Changing a minibinder against a DUF4157 domain protein

The target is a DUF4157 domain-containing protein from Bacteroidota.

Target sequence: MKNTGFILLLILLSINAQCQSNEFRNQRAQLAVFNIGFNGLIGGVGRLINNEENISGFQAFTKGFYQGAIGGAISHIGLSLTHQIQKQQNISYAWPARLVNSFGTSIIQNSAEGRRMFDRLHLNLFVTRLEYYPYQKRFTGRLFTSSIYGILVVGKNAKFNLKKSLQTGILYFESSQSFSLPGLGASGLATGQVSSIGMNTDLTQDDFYNVYAEETAHILQFDRKVGGNAILSKANKKLSNVSKVYNSLSKYIYFDLNGPLFWLGYKLAGTTHNCNFFEQEAVNYSYRRAYKCN

Starting binder: MSKKEFFAKYRKISKSGKYGGLHNFSEPEAAKQLIKLYKELNLKNKEDKKIAKKTKAAFNVVKMFNDDKELRKEAEKILEKLR

Structure prediction before any mutation:
Amino acid sequence: MKNTGFILLLILLSINAQCQSNEFRNQRAQLAVFNIGFNGLIGGVGRLINNEENISGFQAFTKGFYQGAIGGAISHIGLSLTHQIQKQQNISYAWPARLVNSFGTSIIQNSAEGRRMFDRLHLNLFVTRLEYYPYQKRFTGRLFTSSIYGILVVGKNAKFNLKKSLQTGILYFESSQSFSLPGLGASGLATGQVSSIGMNTDLTQDDFYNVYAEETAHILQFDRKVGGNAILSKANKKLSNVSKVYNSLSKYIYFDLNGPLFWLGYKLAGTTHNCNFFEQEAVNYSYRRAYKCN
Amino acid sequence: MSKKEFFAKYRKISKSGKYGGLHNFSEPEAAKQLIKLYKELNLKNKEDKKIAKKTKAAFNVVKMFNDDKELRKEAEKILEKLR
Repeated sequence: MKNTGFILLLILLSINAQCQSNEFRNQRAQLAVFNIGFNGLIGGVGRLINNEENISGFQAFTKGFYQGAIGGAISHIGLSLTHQIQKQQNISYAWPARLVNSFGTSIIQNSAEGRRMFDRLHLNLFVTRLEYYPYQKRFTGRLFTSSIYGILVVGKNAKFNLKKSLQTGILYFESSQSFSLPGLGASGLATGQVSSIGMNTDLTQDDFYNVYAEETAHILQFDRKVGGNAILSKANKKLSNVSKVYNSLSKYIYFDLNGPLFWLGYKLAGTTHNCNFFEQEAVNYSYRRAYKCN
Repeated sequence: MSKKEFFAKYRKISKSGKYGGLHNFSEPEAAKQLIKLYKELNLKNKEDKKIAKKTKAAFNVVKMFNDDKELRKEAEKILEKLR
């Protein structure tokens, strides 16, 4: 009976997958199952590690899995909303895509930390991690450390665009040059890194919206890497209790692992760009196509 | 040819295959058609050069992912001309 909500979500996602073309139907259903199952595992394993509820390890895992799976289903919906960017040719759809995805990742991270489902809602906005605690009516904002790396990588030899940043809720950089990803072995005419998107100025209108939608999906993939942050929550508590300097810094800085964990997963997920799971995931969500993987 | 006419032809090529959009240029036939269309432009004409620069993303897909080695080499040459 505890899996009734999970089974219902799988049924609803299966119905949605049946409405897609045959060429992409199985891939979309697999993506739904992946987002539900993997984030269930993140919630279960995280809650087991962070168990302070005086319940059995099996009970902690099961409770964490159920809550993480719900968050994963919501994240799947948020990723699916990136399609509206190219369908409507409107980059402002990055806002609803990110808000829905952040609601899902909030539930996942809460689960992995041993928290109630809605104990804390977060949003990574520009360089800031914003958190709202509904039961306490309390708001916090801290520097989101992975965002700095994203700015340094994307902003190199690029011009910041404030208007498009506000329009999308994602830092927007533009350049007539290719973007290089030092240490990651990629270069291209667009890139999405954490909270920053860089776009080449020489794209056609249709190419622009397709590419921006895909890069937005990558931003949501970075946001989804909340499991490492959950592991850090226990260590952060201990360090804040014994270090006055760290306690003071943690009031203003959110030390996160979203960047490193995404790139570790990326390197493990495939040997080439087109065969990489995260590239296939992003293009499927954003404009409902696939990369040719030979 | 006009800007509008060029991009109508470009769009038809990019949408002609299974992968659709920009990623269709990983197919040799789409890349051949793109190169043929590109060669109708006169790069000494300022407007035509501006139009050609809008195809850099497609040529980058050809260079990186196209099945045909000679088309990858030609795309790299074209990208250098558009630099």

All structures and binding outcomes here are computed predictions, not laboratory measurements.

What happens with H23M and K54V in the binder? H23, in helix 2, rests against and hydrogen bonds to target Y287 and Y291. K54, in helix 4, lies against target D202 and hydrogen bonds to the T201 backbone.

Result: Predicted binding is much weaker, with no reliable placement of the binder. Neither new side chain can replace the hydrogen bonds, which may explain the drop. The starting design remains the incumbent, the best so far.

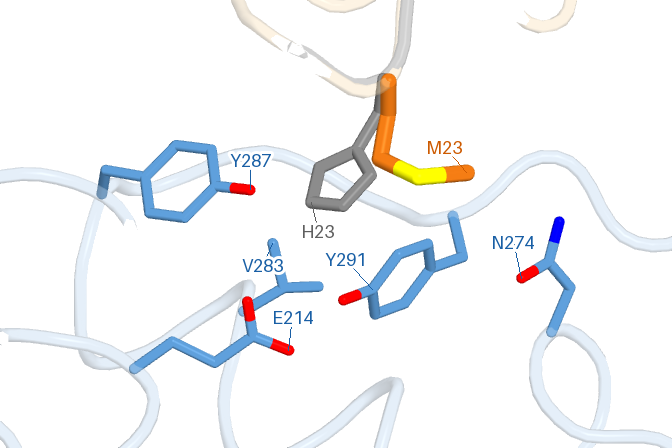
H23M overlaid on the earlier pose near target Y287 and Y291, with the old side chain gray, the new one orange and target residues blue. In every panel, a dashed line is a polar contact in that particular model; only those that persist from model to model count as bonds in the text.

How do the loop changes E27P and D67L fare? Both original residues form salt bridges with target K292, and D67 also hydrogen bonds to target N294.

Result: The variant ranks far lower and is dropped. Its pose is uncertain, plausibly because both acidic partners of K292 are gone, though proline may also distort the loop.

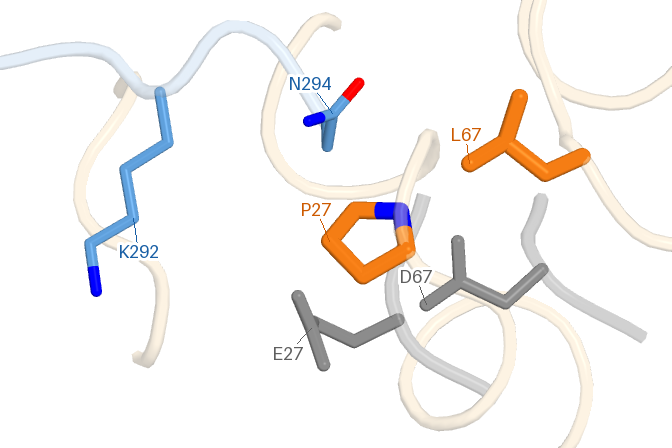
D67L and E27P with target K292 and N294.

What does D67M do alone? It replaces the aspartate that links this binder loop to target K292 and N294.

Result: The change is expected to hurt greatly and is not kept. No dependable pose emerges even with binder E27 intact, suggesting that the carboxylate at 67 matters in its own right.

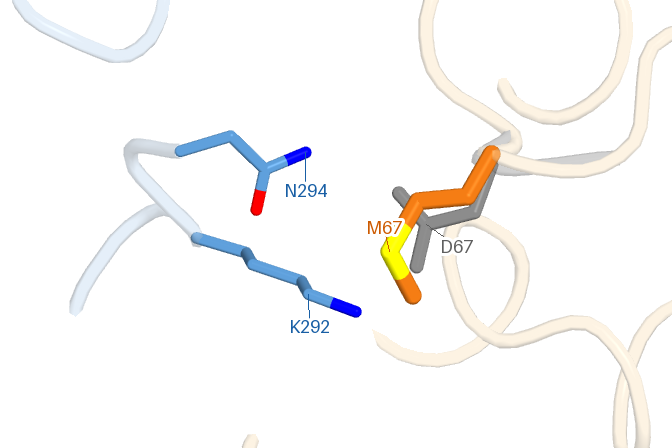
D67M overlaid on the earlier pose beside target K292 and N294.

What about G21N with E27Y, both in binder loops? G21 only grazes target N210, while E27 lies against target K292 and pairs with its charge.

Result: Predicted affinity decreases sharply, so the incumbent stays. The binder cannot be placed with confidence. Lost charge pairing or a side chain where glycine had none could be responsible.

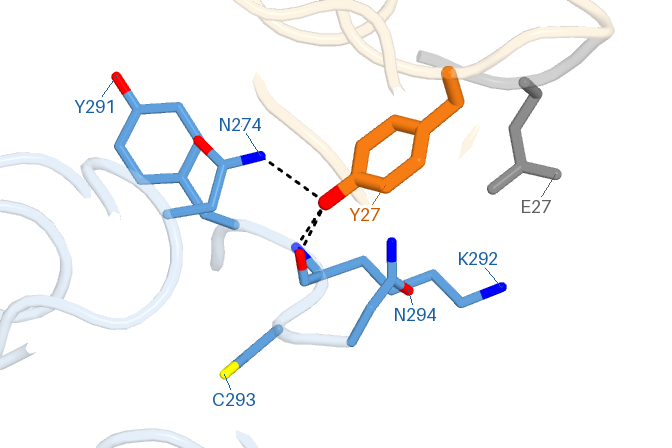
E27Y near target Y291, K292 and N294.

How does the binder respond to R11Y and F65M? R11, in helix 1, forms a salt bridge with target D206. F65, in helix 4, sits against target H273 and N274.

Result: This variant ranks lower and is set aside. The pose shifts, with Y11 against target D206 and M65 against target V283, Y287 and Y291. Binder Y19 trades target Y291 and K292 for R289, and Y10 leaves target T204. The new contacts apparently fail to compensate for these losses and the missing salt bridge.

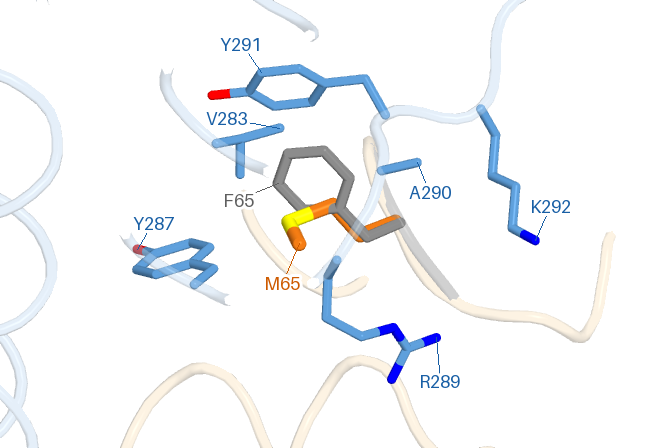
F65M near target V283, Y287 and Y291, with the old binder overlaid on the new pose.

What follows from Y19N and F65K? The binder's loop residue Y19 leans on target Y291 and K292, and F65 on target H273 and N274.

Result: Predicted binding is far weaker, and neither change is kept. There is no trustworthy pose, perhaps because polar side chains cannot replace the broad contact surfaces of two aromatic rings.

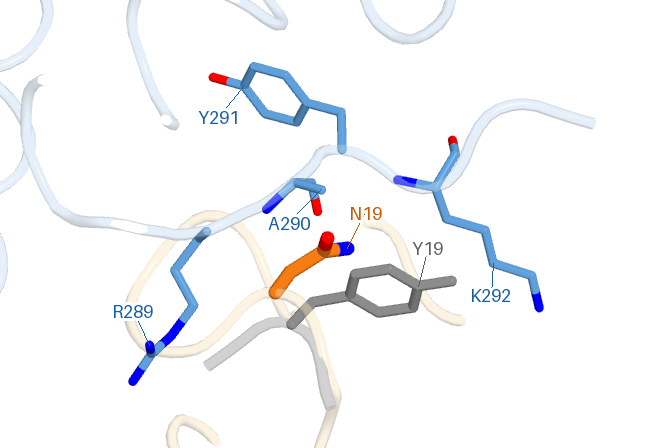
Y19N near target Y291 and K292.

What is the effect of F7L and L22I? F7, in binder helix 1, touches target T204, and L22, in helix 2, touches target D207.

Result: The pair is predicted to weaken binding greatly and is discarded. Placement becomes uncertain although both residues stay hydrophobic. Isoleucine's branch near the backbone may suit helix 2 poorly, but the two changes cannot be separated.

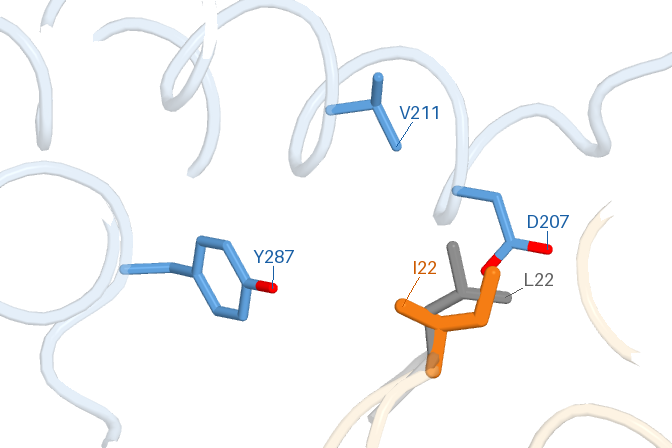
L22I overlaid on the earlier pose near target D207, V211 and Y287.

Where do H23Y and E27L lead? Binder H23 hydrogen bonds to target Y287 and Y291, and E27 pairs with target K292.

Result: The variant ranks far below the incumbent, which stays. No convincing pose is found. Tyrosine may be too bulky at 23, and leucine cannot form a salt bridge.

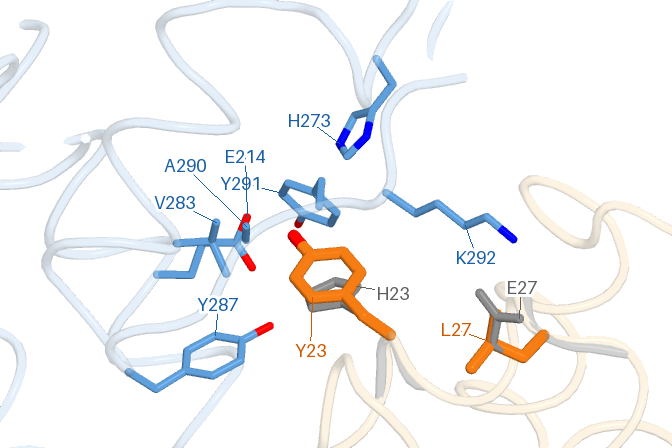
H23Y and E27L overlaid on the earlier pose near target Y287, Y291 and K292.

What does K56S do? This lysine in binder helix 4 forms a salt bridge with target D202.

Result: Predicted affinity decreases steeply, and K56 is retained. The variant has no reliable pose. Serine is short and uncharged, so the starting arrangement may depend on that bridge.

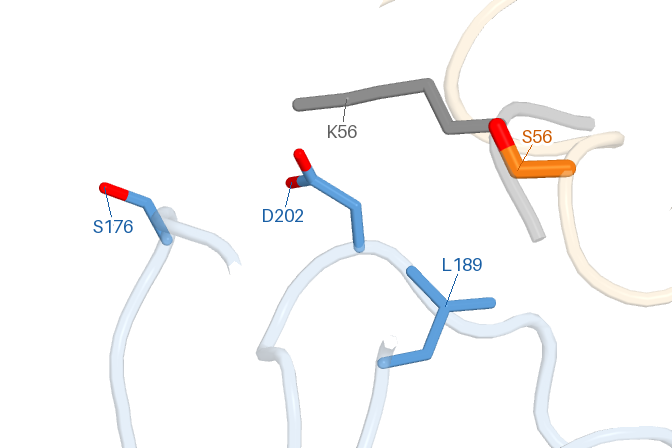
K56S near target L189 and D202.

How does F7D fare? It puts a small acid in place of the helix 1 ring that rests on target T204.

Result: Predicted binding is much stronger, and this variant becomes the incumbent. D7 only brushes target Q205, but the pose shifts. Binder R11 settles against target D206, S14 hydrogen bonds to it, and K54 meets target L203. Binder H23 no longer rests on target Y287, nor E27 on K292, and K54 loses its bond to T201. The gain probably comes from reseating helix 1 more than from D7's own contact.

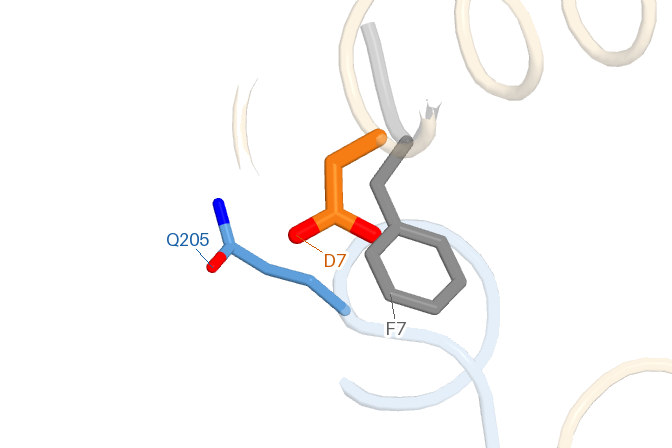
F7D beside target Q205, with the old binder overlaid on the new pose.

What about H23Q with D67E? In the incumbent, H23 lies against target Y291 and D67 pairs with target K292.

Result: Predicted affinity increases, and both changes are carried forward. Q23 keeps the Y291 contact and adds a hydrogen bond to target N274, while E67 preserves the salt bridge. The flexible amide's new bond is a plausible cause, though neither change is tested alone.

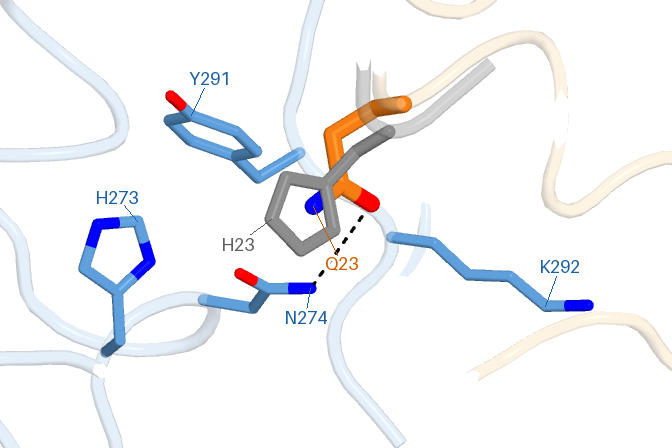
H23Q near target N274 and Y291.

What happens with K15G? This lysine in binder helix 1 makes only glancing contact with target Q86 and R289.

Result: The change is expected to hurt badly and is rejected. The pose becomes uncertain, which such light contacts hardly explain. Glycine may destabilize the helix that presents R11 and S14.

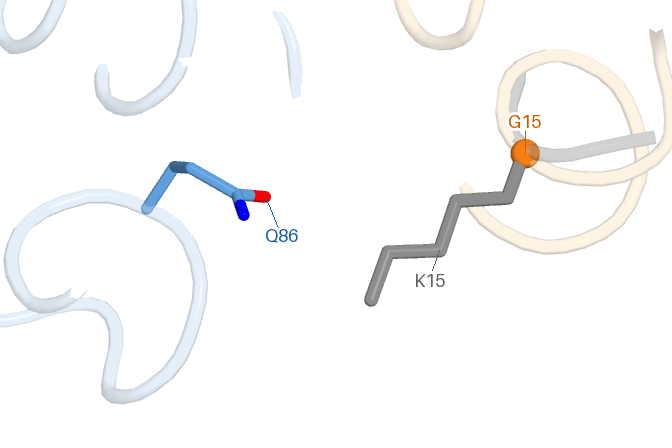
K15G overlaid on the earlier pose near target Q86.

How do D7E and R11E affect helix 1? D7 now rests against target Q205. R11 hydrogen bonds to the backbone of target Q86 and K87, touches Q89 and forms a salt bridge with D206.

Result: Predicted binding is weaker, so the incumbent holds. E7 just skims target T204 and Q205, while E11 puts negative charge next to D206. In the shifted pose, binder Y10 and S14 lose D206, although K15 pairs with it and K56 with target D202. Charge repulsion and the loss of arginine's bonds are likely contributors.

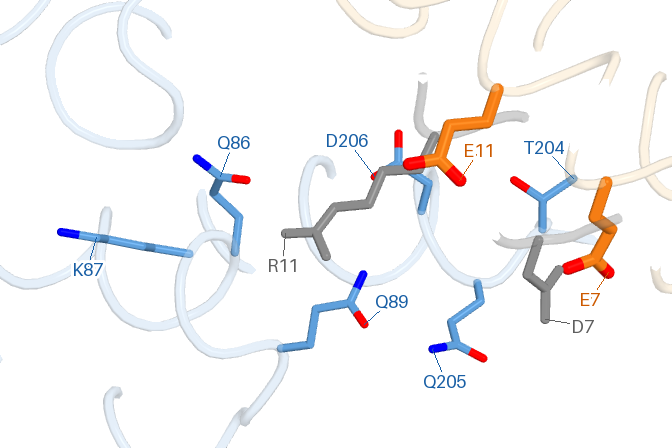
R11E and D7E near target Q86, K87, Q205 and D206.

What comes of F6Y and S26A? F6, in binder helix 1, grazes target T204, and S26, in helix 2, has no consistent target contact.

Result: The variant ranks much lower and is dropped. Neither new residue contacts the target steadily, yet the pose moves. Binder Y10 and S14 lose target D206, while Y19, K56 and E67 gain contacts with target A290, D202 and N294, respectively. Loosening around D206 may be the cost, but the contacts do not explain the shift.

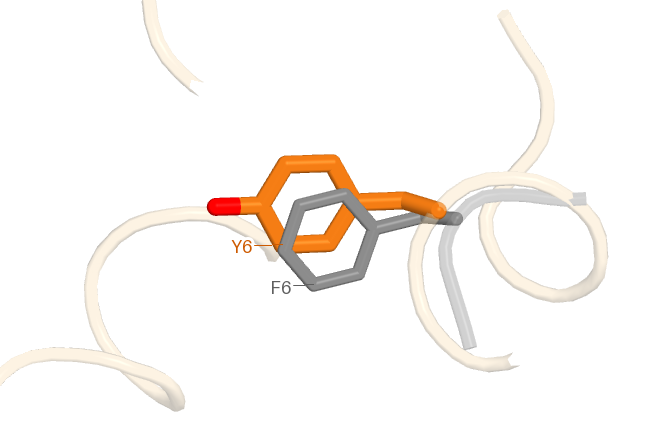
F6Y, with the old binder overlaid on the new pose and no target residue close enough to draw.

What do G17A and A57M do? The backbone of the binder's loop residue G17 hydrogen bonds to target R289, and A57, in helix 4, touches target L189.

Result: Together they are predicted to weaken binding severely, and neither is kept. Both contacts survive, and binder K54 regains its bond to the target T201 backbone, so the contacts leave the drop unexplained. Loop strain or crowding is possible.

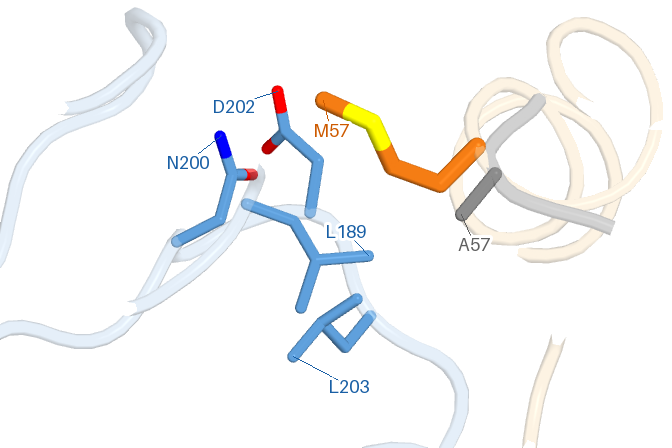
A57M near target L189, D202 and L203.

How does G21R fare? This glycine in a binder loop lightly touches target N210 and Y287.

Result: Predicted affinity decreases greatly, and the incumbent stands. No dependable pose is found. As with G21N, a side chain here may crowd the interface or disfavor the loop's shape.

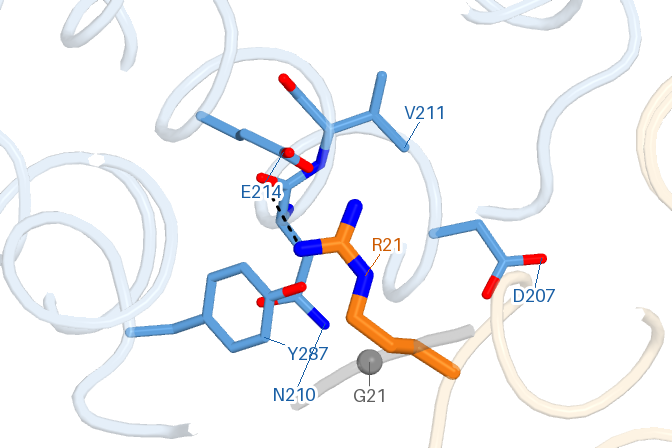
G21R near target N210, E214 and Y287.

The best design overall carries F7D, H23Q and D67E. It ranks far higher than the start, and its interface is predicted with confidence.

Final binder: MSKKEFDAKYRKISKSGKYGGLQNFSEPEAAKQLIKLYKELNLKNKEDKKIAKKTKAAFNVVKMFNEDKELRKEAEKILEKLR

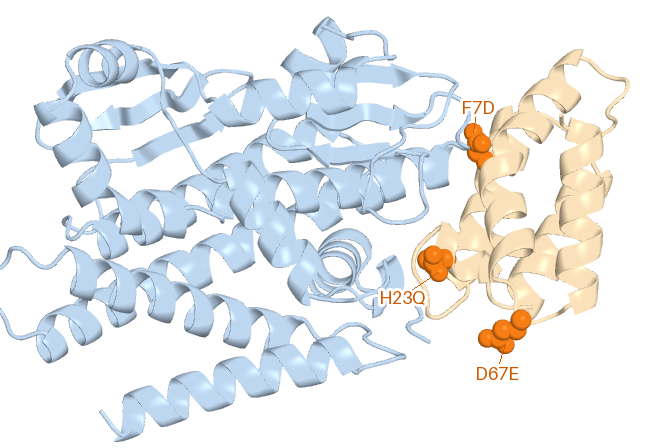
The final complex, with the target pale blue, the binder pale orange and changed side chains as orange spheres.

What does this target want from a binder? The predictions favor a helix 1 seated along target T204 to D207. That means a small acid at binder position 7, Y10 hydrogen bonding to D207, and R11 and S14 engaging D206, with R11 also reaching the Q86 and K87 backbone. Nearby, binder L22 rests on target D207, K54 on L203 and T204, and A57 on L189.

Around target Y291 and K292, they favor aromatic Y19, a polar Q23 that reaches target N274, and an acid at 67. They also favor keeping glycine at 17 and 21, although the evidence for G17 comes from a paired change.

The predictions argue against a hydrophobic residue at 67, glycine at 15, a bulky side chain at 21 and probably negative charge at 11. Removing K56 or E27 also looks risky, though both are tested only in the starting design, and E27 never alone.